# Editing an antibody Fv against a bacterial glutaredoxin

The target, glutaredoxin (its residues carry no chain prefix below): MKKVTVYTMNCCPYCTAAKKLLQQKGLTFEEVLVAEDDDATWKRLEKETGFKSMPQIFIGEKFVGGYTELARLDQSGELDELVK

The starting Fv, with heavy (HC) and light (LC) chains each numbered sequentially: VH: QVQLVQSGAEVKKPGSSVKVSCKASGYSFSNDIMHWVRQAPGQGLEWMGWIYVWDGDTQYNEKFKGRVTITADKSTSTAYMELSSLRSEDTAVYYCARNLGSEMYWGQGTTVTVSS VL: DIQMTQSPSSLSASVGDRVTITCKASQNIRSMLAWYQQKPGKAPKSLISSADNLQSGVPSRFSGSGSGTDFTLTISSLQPEDFATYFCQQKFGDSPTFGQGTKVEIK

The two are predicted to dock like this:
């Protein structure tokens, strides 16, 4: 089973929703909480993913997007395949 | 195509309550976060709260001090916002809204008029 | 709550003019700022996300810039359909808050 990593920030409803979705699926994940003033991590993630918001979700080394993308993968059944 | 269709306009007396509905289609409602936003005549937009549809978790703007209740019915793909103890300053257009990726989709709005 | 202050509150312009609207946050919101267009009697429409990301179907005459606390929406050559009210919104804090709006009127 591939490692799921969720980059989050404080006060983030969609971060909470992403974590709840993974918990509902019985999937373990690592949360990486990024401080609001952690410029280096925010800039690194933007360069790597093109996203400037949270959450940012990885399955293994693959960036799958934020909450909207995760929810779509779950709805299609692809999430189950990606984590295998 | 994502659609948010709201219930029709309402005229209410002070002290009463209003419950506005927002029917969603074109996406998975059960994993959605639905926001409610209002706009008084000639004024800006004011966030009222959100609901995570899956488990019913909510967060409210403190300004409304327990007068607002946001709920959702997964079986009908419908969100609701109820505002109680209405006052004339609650006269506004009430919107439901949700994010899809980076874009916000809005319902058409529901005009609520509070007058004696 | 994070306060969002727009400037100006209204402006008059002619077709073809360059229009600049600013939005200032009361604290650092990074790039988590959206812009919306609203026409009378209509719901707001998304224009820009993440400060500078133009939404699909939005004309390229619209652009956004800024990060931290100071943000700008620019319309490079105003068209007749652009006369509307424009709002910024921060998506950084607990309560997403809006600027008070900027009404762009025909001169």
């Amino acid at each position: 089973m591939k490692k799921v990593t969720v980059y989050t920030m404080n006060c983030c409803p969609y971060c909470t929703a992403a974590k709840k979705l993974l918990q509902q699926k019985g999937l373990t994940f690592e949360e990486v909480l990024v401080a609001e003033d952690d410029d280096a991590t925010w800039k690194r993630l933007e360069k790597e993913t093109g996203f400037k918001s949270m959450p940012q979700i990885f399955i293994g080394e693959k960036f799958v997007g934020g909450y909207t993308e995760l929810a779509r993968l779950d709805q299609s059944g692809e999430l189950d395949e990606l984590v295998k | 195509q994502v659609q948010l269709v709201q219930s029709g306009a309402e005229v209410k007396k002070p002290g009463s309550s209003v419950k506005v509905s927002c029917k969603a289609s074109g996406y998975s409602f059960s994993n959605d976060i639905m926001h409610w936003v209002r706009q008084a005549p000639g004024q800006g937009l004011e966030w009222m709260g959100w609901i995570y549809v899956w488990d019913g978790d909510t967060q409210y703007n403190e300004k409304f001090k327990g007068r607002v209740t946001i709920t959702a019915d997964k079986s009908t793909s419908t969100a609701y916002m109820e505002l109680s103890s209405l006052r004339s300053e609650d006269t506004a257009v009430y919107y439901c809204a949700r994010n899809l990726g980076s874009e916000m989709y809005w319902g058409q709005g529901t005009t609520v008029t509070v007058s004696s | 709550d994070i306060q969002m202050t727009q400037s100006p509150s209204s402006l008059s312009a002619s077709v073809g003019d360059r229009v600049t609207i600013t939005c200032k946050a009361s604290q650092n919101i990074r790039s988590m700022l959206a812009w919306y267009q609203q026409k009378p009697g209509k719901a707001p429409k998304s224009l820009i996300s993440s400060a500078d990301n133009l939404q699909s179907g939005v004309p390229s005459r619209f652009s956004g810039s800024g990060s931290g606390t100071d943000f700008t929406l620019t319309i490079s050559s105003l068209q007749p359909e652009d006369f509307a009210t424009y709002f910024c919104q921060q998506k950084f804090g607990d309560s997403p808050t809006f600027g008070q709006g900027t009404k762009v009127e025909i001169k």

All structures and binding outcomes here are computer predictions, not measurements.

## Candidate 1

Is it correct to say that HC p.Trp54Tyr, HC p.Gly101Leu, LC p.Arg30Lys and LC p.Met32Gln together outperform the starting design? No, predicted binding is far weaker.

In the starting design, HC Trp54 hydrogen-bonds to Gln24 and the HC Gly101 backbone to Thr68, while LC Met32 rests on Met9 and Ser53. LC Arg30, in CDR-L1, forms a salt bridge with Asp39, hydrogen-bonds to the Glu36 backbone and lies against Trp42. Lysine keeps the charge but lacks arginine's flat, multi-donor tip. The candidate has no reliable modelled placement, so the cause stays open.

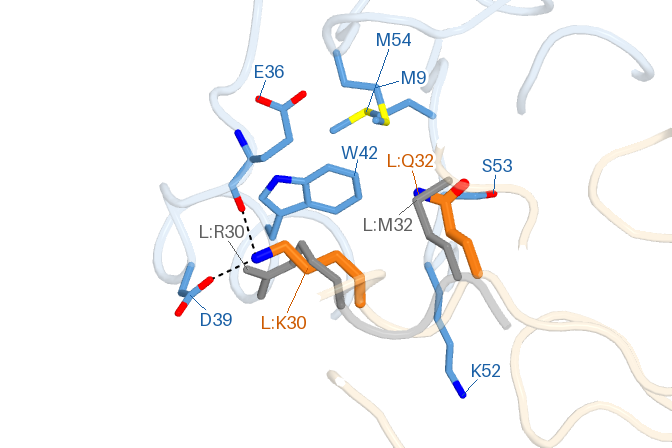
LC p.Arg30Lys and LC p.Met32Gln near Met9, Glu36, Asp39, Trp42 and Ser53, with old side chains gray, new ones orange and target residues blue. These views use one predicted model apiece and draw its polar contacts as dashes; a bond that most other predictions lack is treated as absent in the text.

## Candidate 2

Is the interaction likely to be reinforced by HC p.Tyr52Ile, HC p.Asp57Trp, HC p.Asn99Gln and LC p.Arg30Phe? No, it is predicted to be badly undermined.

HC Tyr52 normally covers Ala17 and Lys20, and HC Asn99 hydrogen-bonds to Tyr14. The two new aromatics cannot reproduce the salt bridges from HC Asp57 to Lys20 and from LC Arg30 to Asp39. Again no dependable pose emerges, and the starting Fv remains the working design.

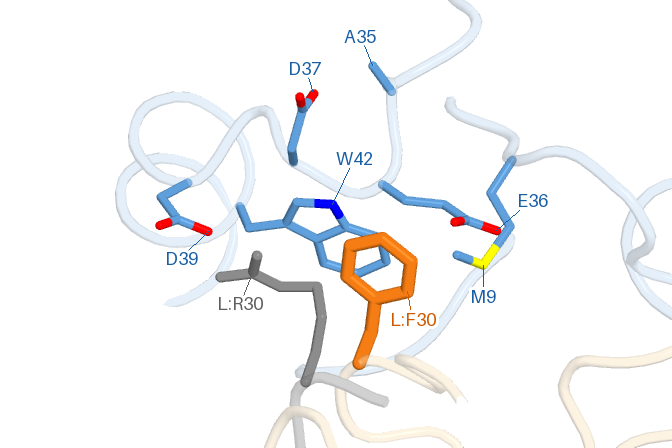
LC p.Arg30Phe beside Glu36, Asp39 and Trp42.

## Candidate 3

With LC p.Arg30Leu and LC p.Phe92Leu, is the Fv expected to keep, gain or lose binding? It is expected to lose a great deal.

Leucine offers no charge to the acidic loop around Asp39, and less surface than LC Phe92 presents to Met9 and Glu36. Either loss could matter, but the complex is too uncertain to show new contacts.

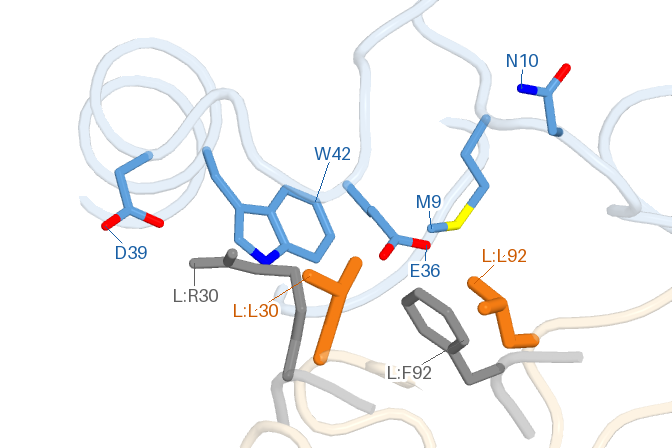
LC p.Phe92Leu and LC p.Arg30Leu near Met9, Glu36, Asp39 and Trp42.

## Candidate 4

For predicted binding, is HC p.Gly101Phe an upgrade or a downgrade? A large downgrade.

This CDR-H3 glycine hydrogen-bonds to Thr68 through its backbone. Phenylalanine instead lays its ring against Thr68 and Arg72. Elsewhere, HC Trp54 loses its bond to Gln24 and LC Ser50 leaves Lys52. In this setting, the added packing apparently does not repay what it disturbs.

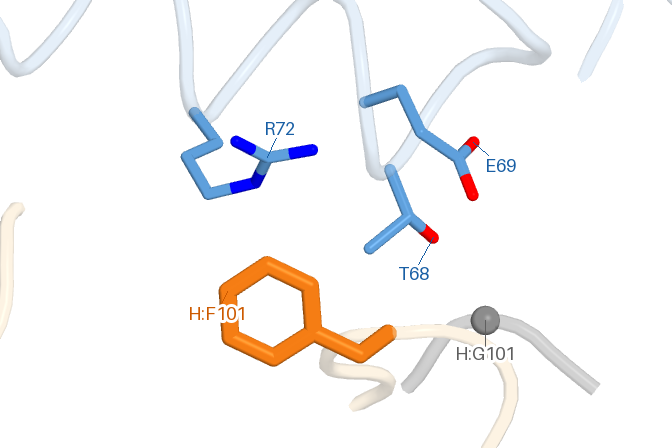
HC p.Gly101Phe with Thr68, Glu69 and Arg72.

## Candidate 5

Which bin does LC p.Ser31Asp fall into: stronger binder, weaker binder or no change? A much weaker binder, by prediction.

The serine lies against Lys52, and aspartate adds a salt bridge to it, while LC Met32 shifts from Ser53 to Trp42. These contacts do not readily explain the drop. Lys52 already pairs with LC Asp52, so a second carboxylate may cost more in shed water than it returns.

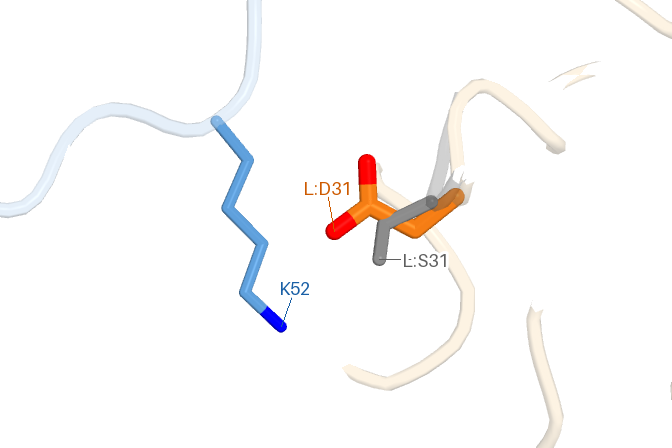
LC p.Ser31Asp next to Lys52.

## Candidate 6

Is it correct to say that HC p.Asp57Glu with HC p.Asn99Asp outperforms the working design? Yes, predicted binding improves.

The longer HC Glu57 keeps the salt bridge to Lys20, and HC Asp99 keeps the packing and hydrogen bond with Tyr14. A carboxylate is a good acceptor for a tyrosine hydroxyl. HC Asn31 now reaches Leu21 and Gln24, and HC Tyr52 bonds to the Pro13 backbone, though LC Ser50 stops packing on Lys52. The heavy chain seems better seated along this helix. Neither edit can be credited alone, and both join the working design.

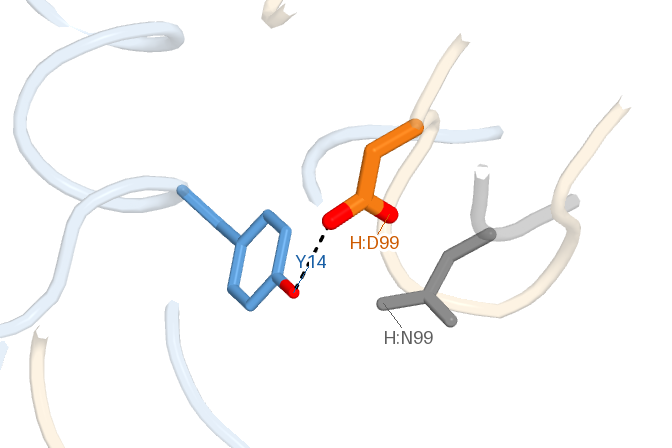
HC p.Asn99Asp beside Tyr14.

## Candidate 7

Are HC p.Asp55Ser and HC p.Leu100Ser likely to reinforce the interaction? No, they are predicted to undermine it severely.

HC Asp55, in CDR-H2, packs and pairs its charge with Lys20, which serine only grazes. At HC 100, serine retains one backbone hydrogen bond to Thr68 but gives up the other, along with leucine's packing. HC Asp99 also trades its side-chain bond to Tyr14 for a backbone one. Both serines probably offer too little.

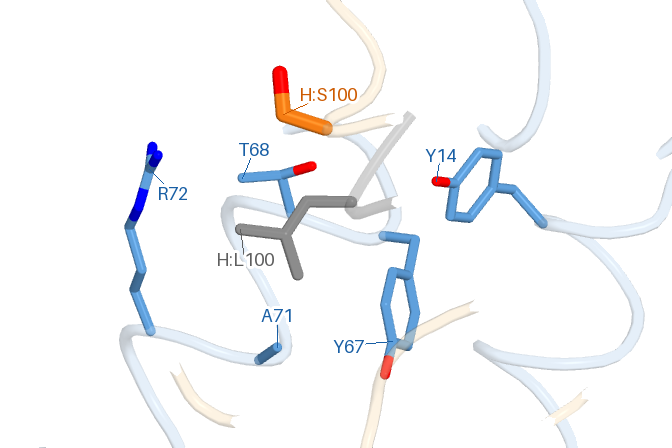
HC p.Leu100Ser among Tyr14, Tyr67, Thr68, Ala71 and Arg72.

## Candidate 8

Is HC p.Gly101Phe, made on the current working design, expected to keep, gain or lose binding? It is expected to gain.

Here the glycine only brushes Tyr14 and Thr68, so there is little to give up. The ring settles against Tyr14 and Ser53, a different site from the one in candidate 4. HC Glu103 picks up Thr68, while HC Asn31 loses its bond to Gln24. The edits at HC 57 and 99 apparently change where the ring fits, so an edit's value depends on its background. HC Phe101 is carried forward.

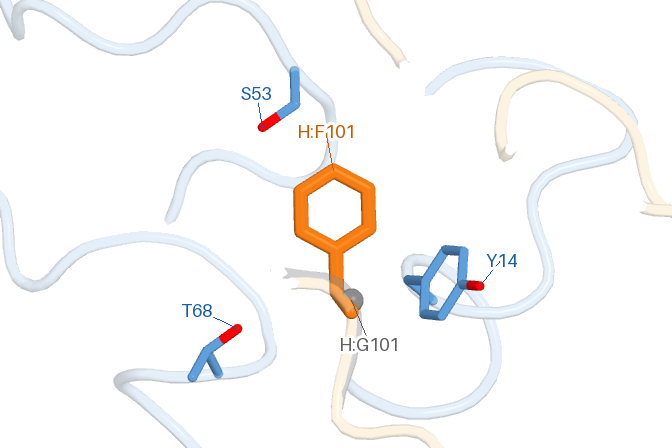
HC p.Gly101Phe with Tyr14, Ser53 and Thr68.

## Candidate 9

Do HC p.Ser30His, HC p.Asp99Val, LC p.Arg30Met and LC p.Lys91Val make an upgrade or a downgrade? A steep predicted downgrade.

HC Ser30 has no lasting contact, but HC Asp99 and LC Lys91 both meet Tyr14, and valine has no polar group for its hydroxyl. Methionine cannot replace the charge of LC Arg30 at Asp39. No trustworthy pose is found, so these are only plausible causes.

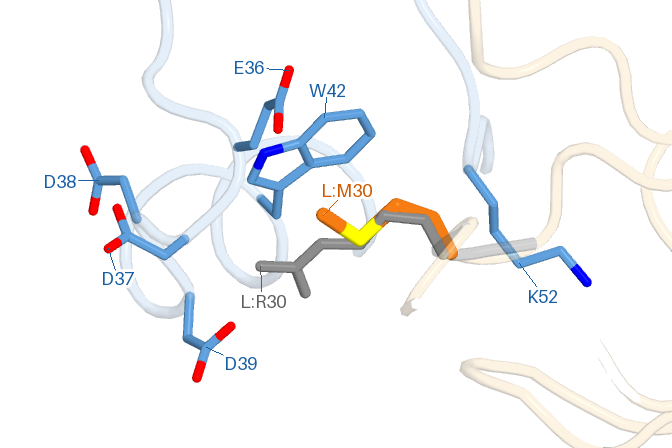
LC p.Arg30Met, overlaid on the earlier design's pose, near Glu36, Asp39 and Trp42.

## Candidate 10

Do HC p.Tyr27Phe, HC p.Ile33Tyr, HC p.Asp99Ile and HC p.Ser102Asn give a stronger binder, a weaker one or no change? A far weaker one is predicted.

HC 27 skims Gln75 with either ring. HC Tyr33 gains a bond to the Pro13 backbone but loses isoleucine's contact with Ala17. HC Ile99 scarcely reaches Tyr14, and HC Asn102 drops both of serine's hydrogen bonds to Thr68. HC Asp32 and HC Leu100 take up contact with Tyr14, seemingly without making good the losses.

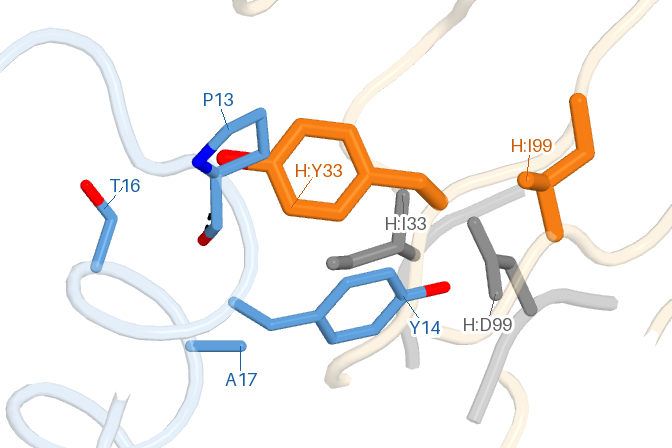
HC p.Ile33Tyr and HC p.Asp99Ile near Pro13, Tyr14, Thr16 and Ala17.

## Candidate 11

Is it correct to say that HC p.Tyr27Val, HC p.Asp55Tyr, HC p.Phe101Asp and LC p.Asp52Asn outperform the working design? No, they underperform badly in the prediction.

HC Tyr55 packs and hydrogen-bonds with both Lys20 and Gln24, yet forfeits the salt bridge. LC Asn52 likewise reduces an ion pair with Lys52 to a hydrogen bond. HC Asp101 still touches Tyr14 but not Ser53, and HC Val27 loses a faint contact with Gln75. Neutral contacts may be poor substitutes for charge at these two lysines.

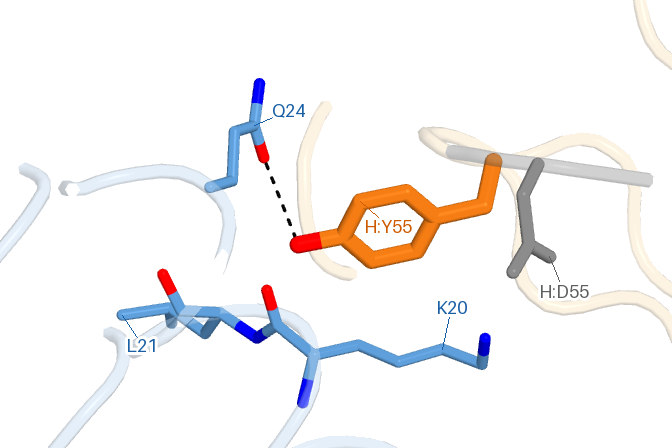
HC p.Asp55Tyr with Lys20, Leu21 and Gln24.

## Candidate 12

Is the interaction likely to be reinforced by HC p.Ser30Thr, HC p.Trp50Phe, HC p.Val53Ile and HC p.Leu100Ile? Yes, the prediction is that it is reinforced.

HC Ile100 keeps both backbone bonds to Thr68 and extends its packing to Tyr67, Ala71 and Arg72. HC Thr30 newly touches Gln24, HC Phe50 still covers Pro13, and HC 53 stays clear of the target. HC Tyr27 closes on Gln75 and HC Asn31 regains Gln24, although HC Glu103 loses Thr68 and its salt bridge with Arg72. Snugger packing with the main polar anchors intact is a likely explanation, but no single edit is isolated. All four enter the working design.

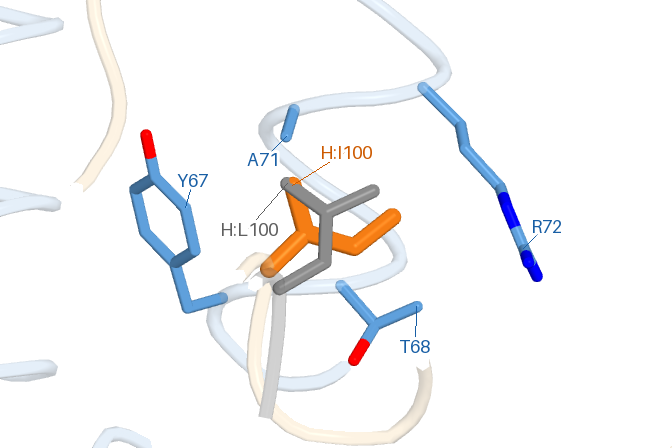
HC p.Leu100Ile against Tyr67, Thr68, Ala71 and Arg72.

## Candidate 13

Is LC p.Gly93Phe expected to keep, gain or lose binding? It is expected to keep about the same.

Glycine and phenylalanine alike make only glancing contact with Cys11 and Pro13 from CDR-L3. LC Phe92 gains Trp42 and LC Asp94 gains Pro13, while LC Ser50 loses a backbone bond to Lys52. The position seems to have room for a ring but little to offer it, and the edit is not adopted.

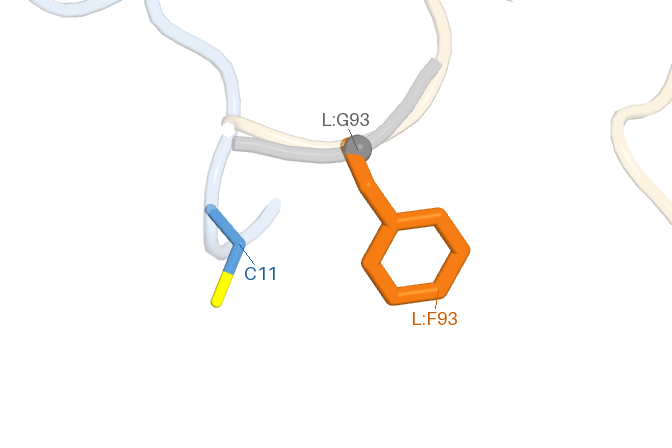
LC p.Gly93Phe near Cys11.

## Candidate 14

Is HC p.Asp55Leu an upgrade or a downgrade for predicted binding? A major downgrade.

Leucine still packs against Lys20 but cannot form the salt bridge. CDR-H1 also loses contacts with Gln24 and Gln75. This lone edit isolates the position and, in line with the serine and tyrosine candidates, suggests that the negative charge matters more than the packing.

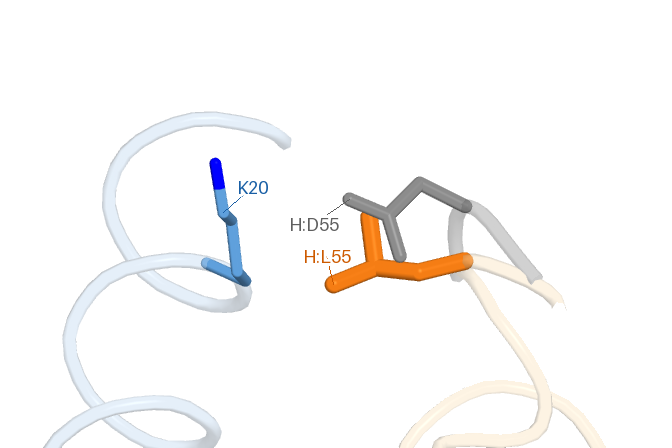
HC p.Asp55Leu next to Lys20.

## Candidate 15

Where do HC p.Asn31Arg, HC p.Trp54Asn, HC p.Glu57Leu and LC p.Gly93Tyr belong: stronger binder, weaker binder or no change? Essentially no change is predicted.

HC Arg31 gains a salt bridge with Asp74, but loses the hydrogen bond to Gln24 and approaches the like-charged Lys25. HC Asn54 bonds to Gln24, and LC Tyr93 rests on Cys11. HC Leu57 gives up its salt bridge to Lys20. Gains and losses may cancel, and HC 57 looks more forgiving than HC 55. The working design stays as it is.

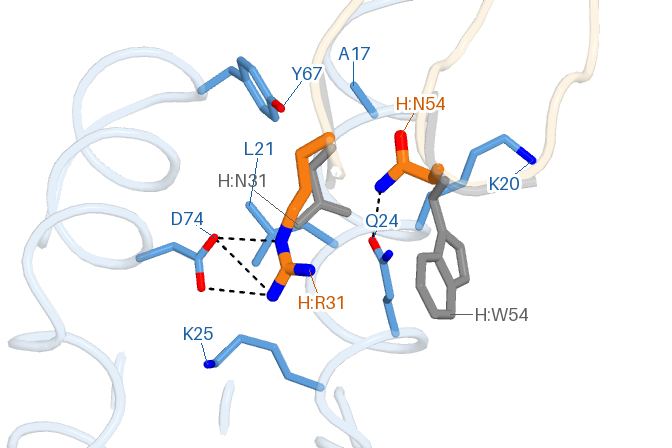
HC p.Asn31Arg and HC p.Trp54Asn near Lys20, Leu21, Gln24, Lys25 and Asp74.

## Candidate 16

Is it correct to say that HC p.Tyr27Trp with HC p.Phe101Leu outperforms the working design? No, its predicted binding falls far short.

HC 27 moves from Gln75 to Arg72. HC Leu101 abandons Tyr14 and Ser53 for Thr68, Glu69 and Arg72, and HC Asn31 lets go of Leu21 and Gln24. The resemblance to candidate 4 suggests that bulk at HC 101 is unhelpful when it faces Arg72, though the tryptophan may share the blame.

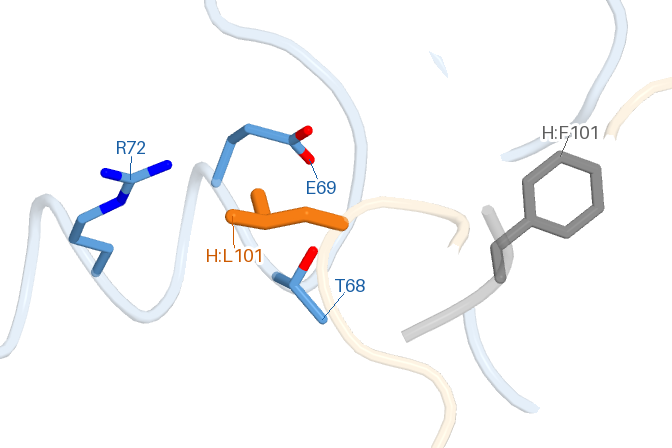
HC p.Phe101Leu with Thr68, Glu69 and Arg72, the old binder overlaid on the new pose.

## Candidate 17

Are HC p.Asp99Leu and LC p.Lys91Leu likely to reinforce the interaction? No, they are predicted to weaken it sharply.

Both original residues pack on Tyr14, and the aspartate hydrogen-bonds to it. HC Leu99 hardly reaches the ring, and LC Leu91 has no stable contact. HC Asp32 supplies a substitute bond, but CDR-H1 slips from Gln24 and Gln75. Tyr14 seems to need a polar partner at HC 99 as well as nonpolar cover.

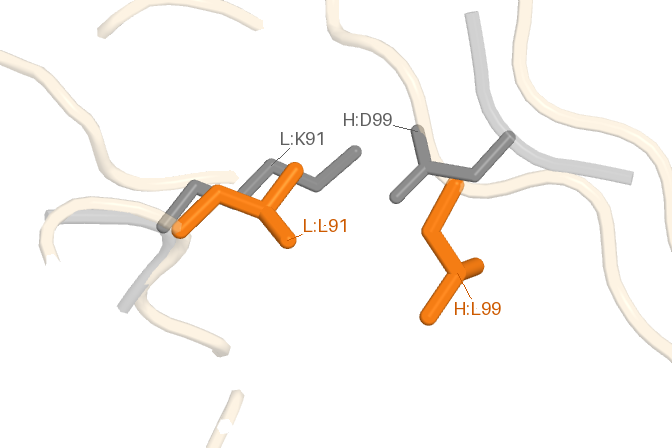
HC p.Asp99Leu and LC p.Lys91Leu, the old binder overlaid on the new pose, with no target residue close enough to draw.

## What the predictions favor

Candidate 12 is the best design, with a confidently modelled interface and far better predicted binding than the start. It carries HC p.Ser30Thr, p.Trp50Phe, p.Val53Ile, p.Asp57Glu, p.Asn99Asp, p.Leu100Ile and p.Gly101Phe, with the light chain unchanged.

Its sequence: VH: QVQLVQSGAEVKKPGSSVKVSCKASGYSFTNDIMHWVRQAPGQGLEWMGFIYIWDGETQYNEKFKGRVTITADKSTSTAYMELSSLRSEDTAVYYCARDIFSEMYWGQGTTVTVSS VL: DIQMTQSPSSLSASVGDRVTITCKASQNIRSMLAWYQQKPGKAPKSLISSADNLQSGVPSRFSGSGSGTDFTLTISSLQPEDFATYFCQQKFGDSPTFGQGTKVEIK

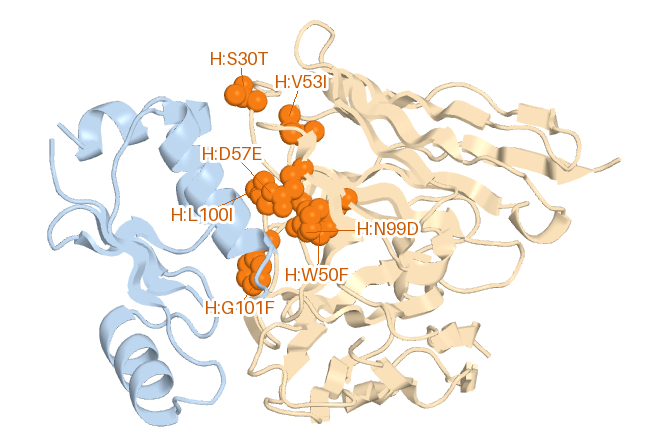
The final complex, with the target pale blue, the binder pale orange and side chains that differ from the start as orange spheres.

Around Tyr14, the predictions favor a short hydrogen-bond acceptor at HC 99, with packing from HC Ile33, HC Phe101 and LC Lys91. The ring at HC 101 helps only once HC Glu57 and HC Asp99 are present. Along Tyr67 to Arg72, they favor a branched hydrophobe at HC 100 and serine at HC 102, both hydrogen-bonded to Thr68. Aromatics at HC 50 and 52 cover Pro13.

Charge is favored at specific places: aspartate at HC 55 for Lys20, which has the clearest support, aspartate at LC 52 for Lys52, and arginine at LC 30 for Glu36, Asp39 and Trp42. Every candidate lacking that arginine loses a reliable pose, although it is never edited alone. HC 57 and LC 93 appear more tolerant.

The predictions argue against neutralizing HC 55, placing a hydrophobe at HC 99, adding a second acid at LC 31, or pointing a bulky HC 101 toward Arg72.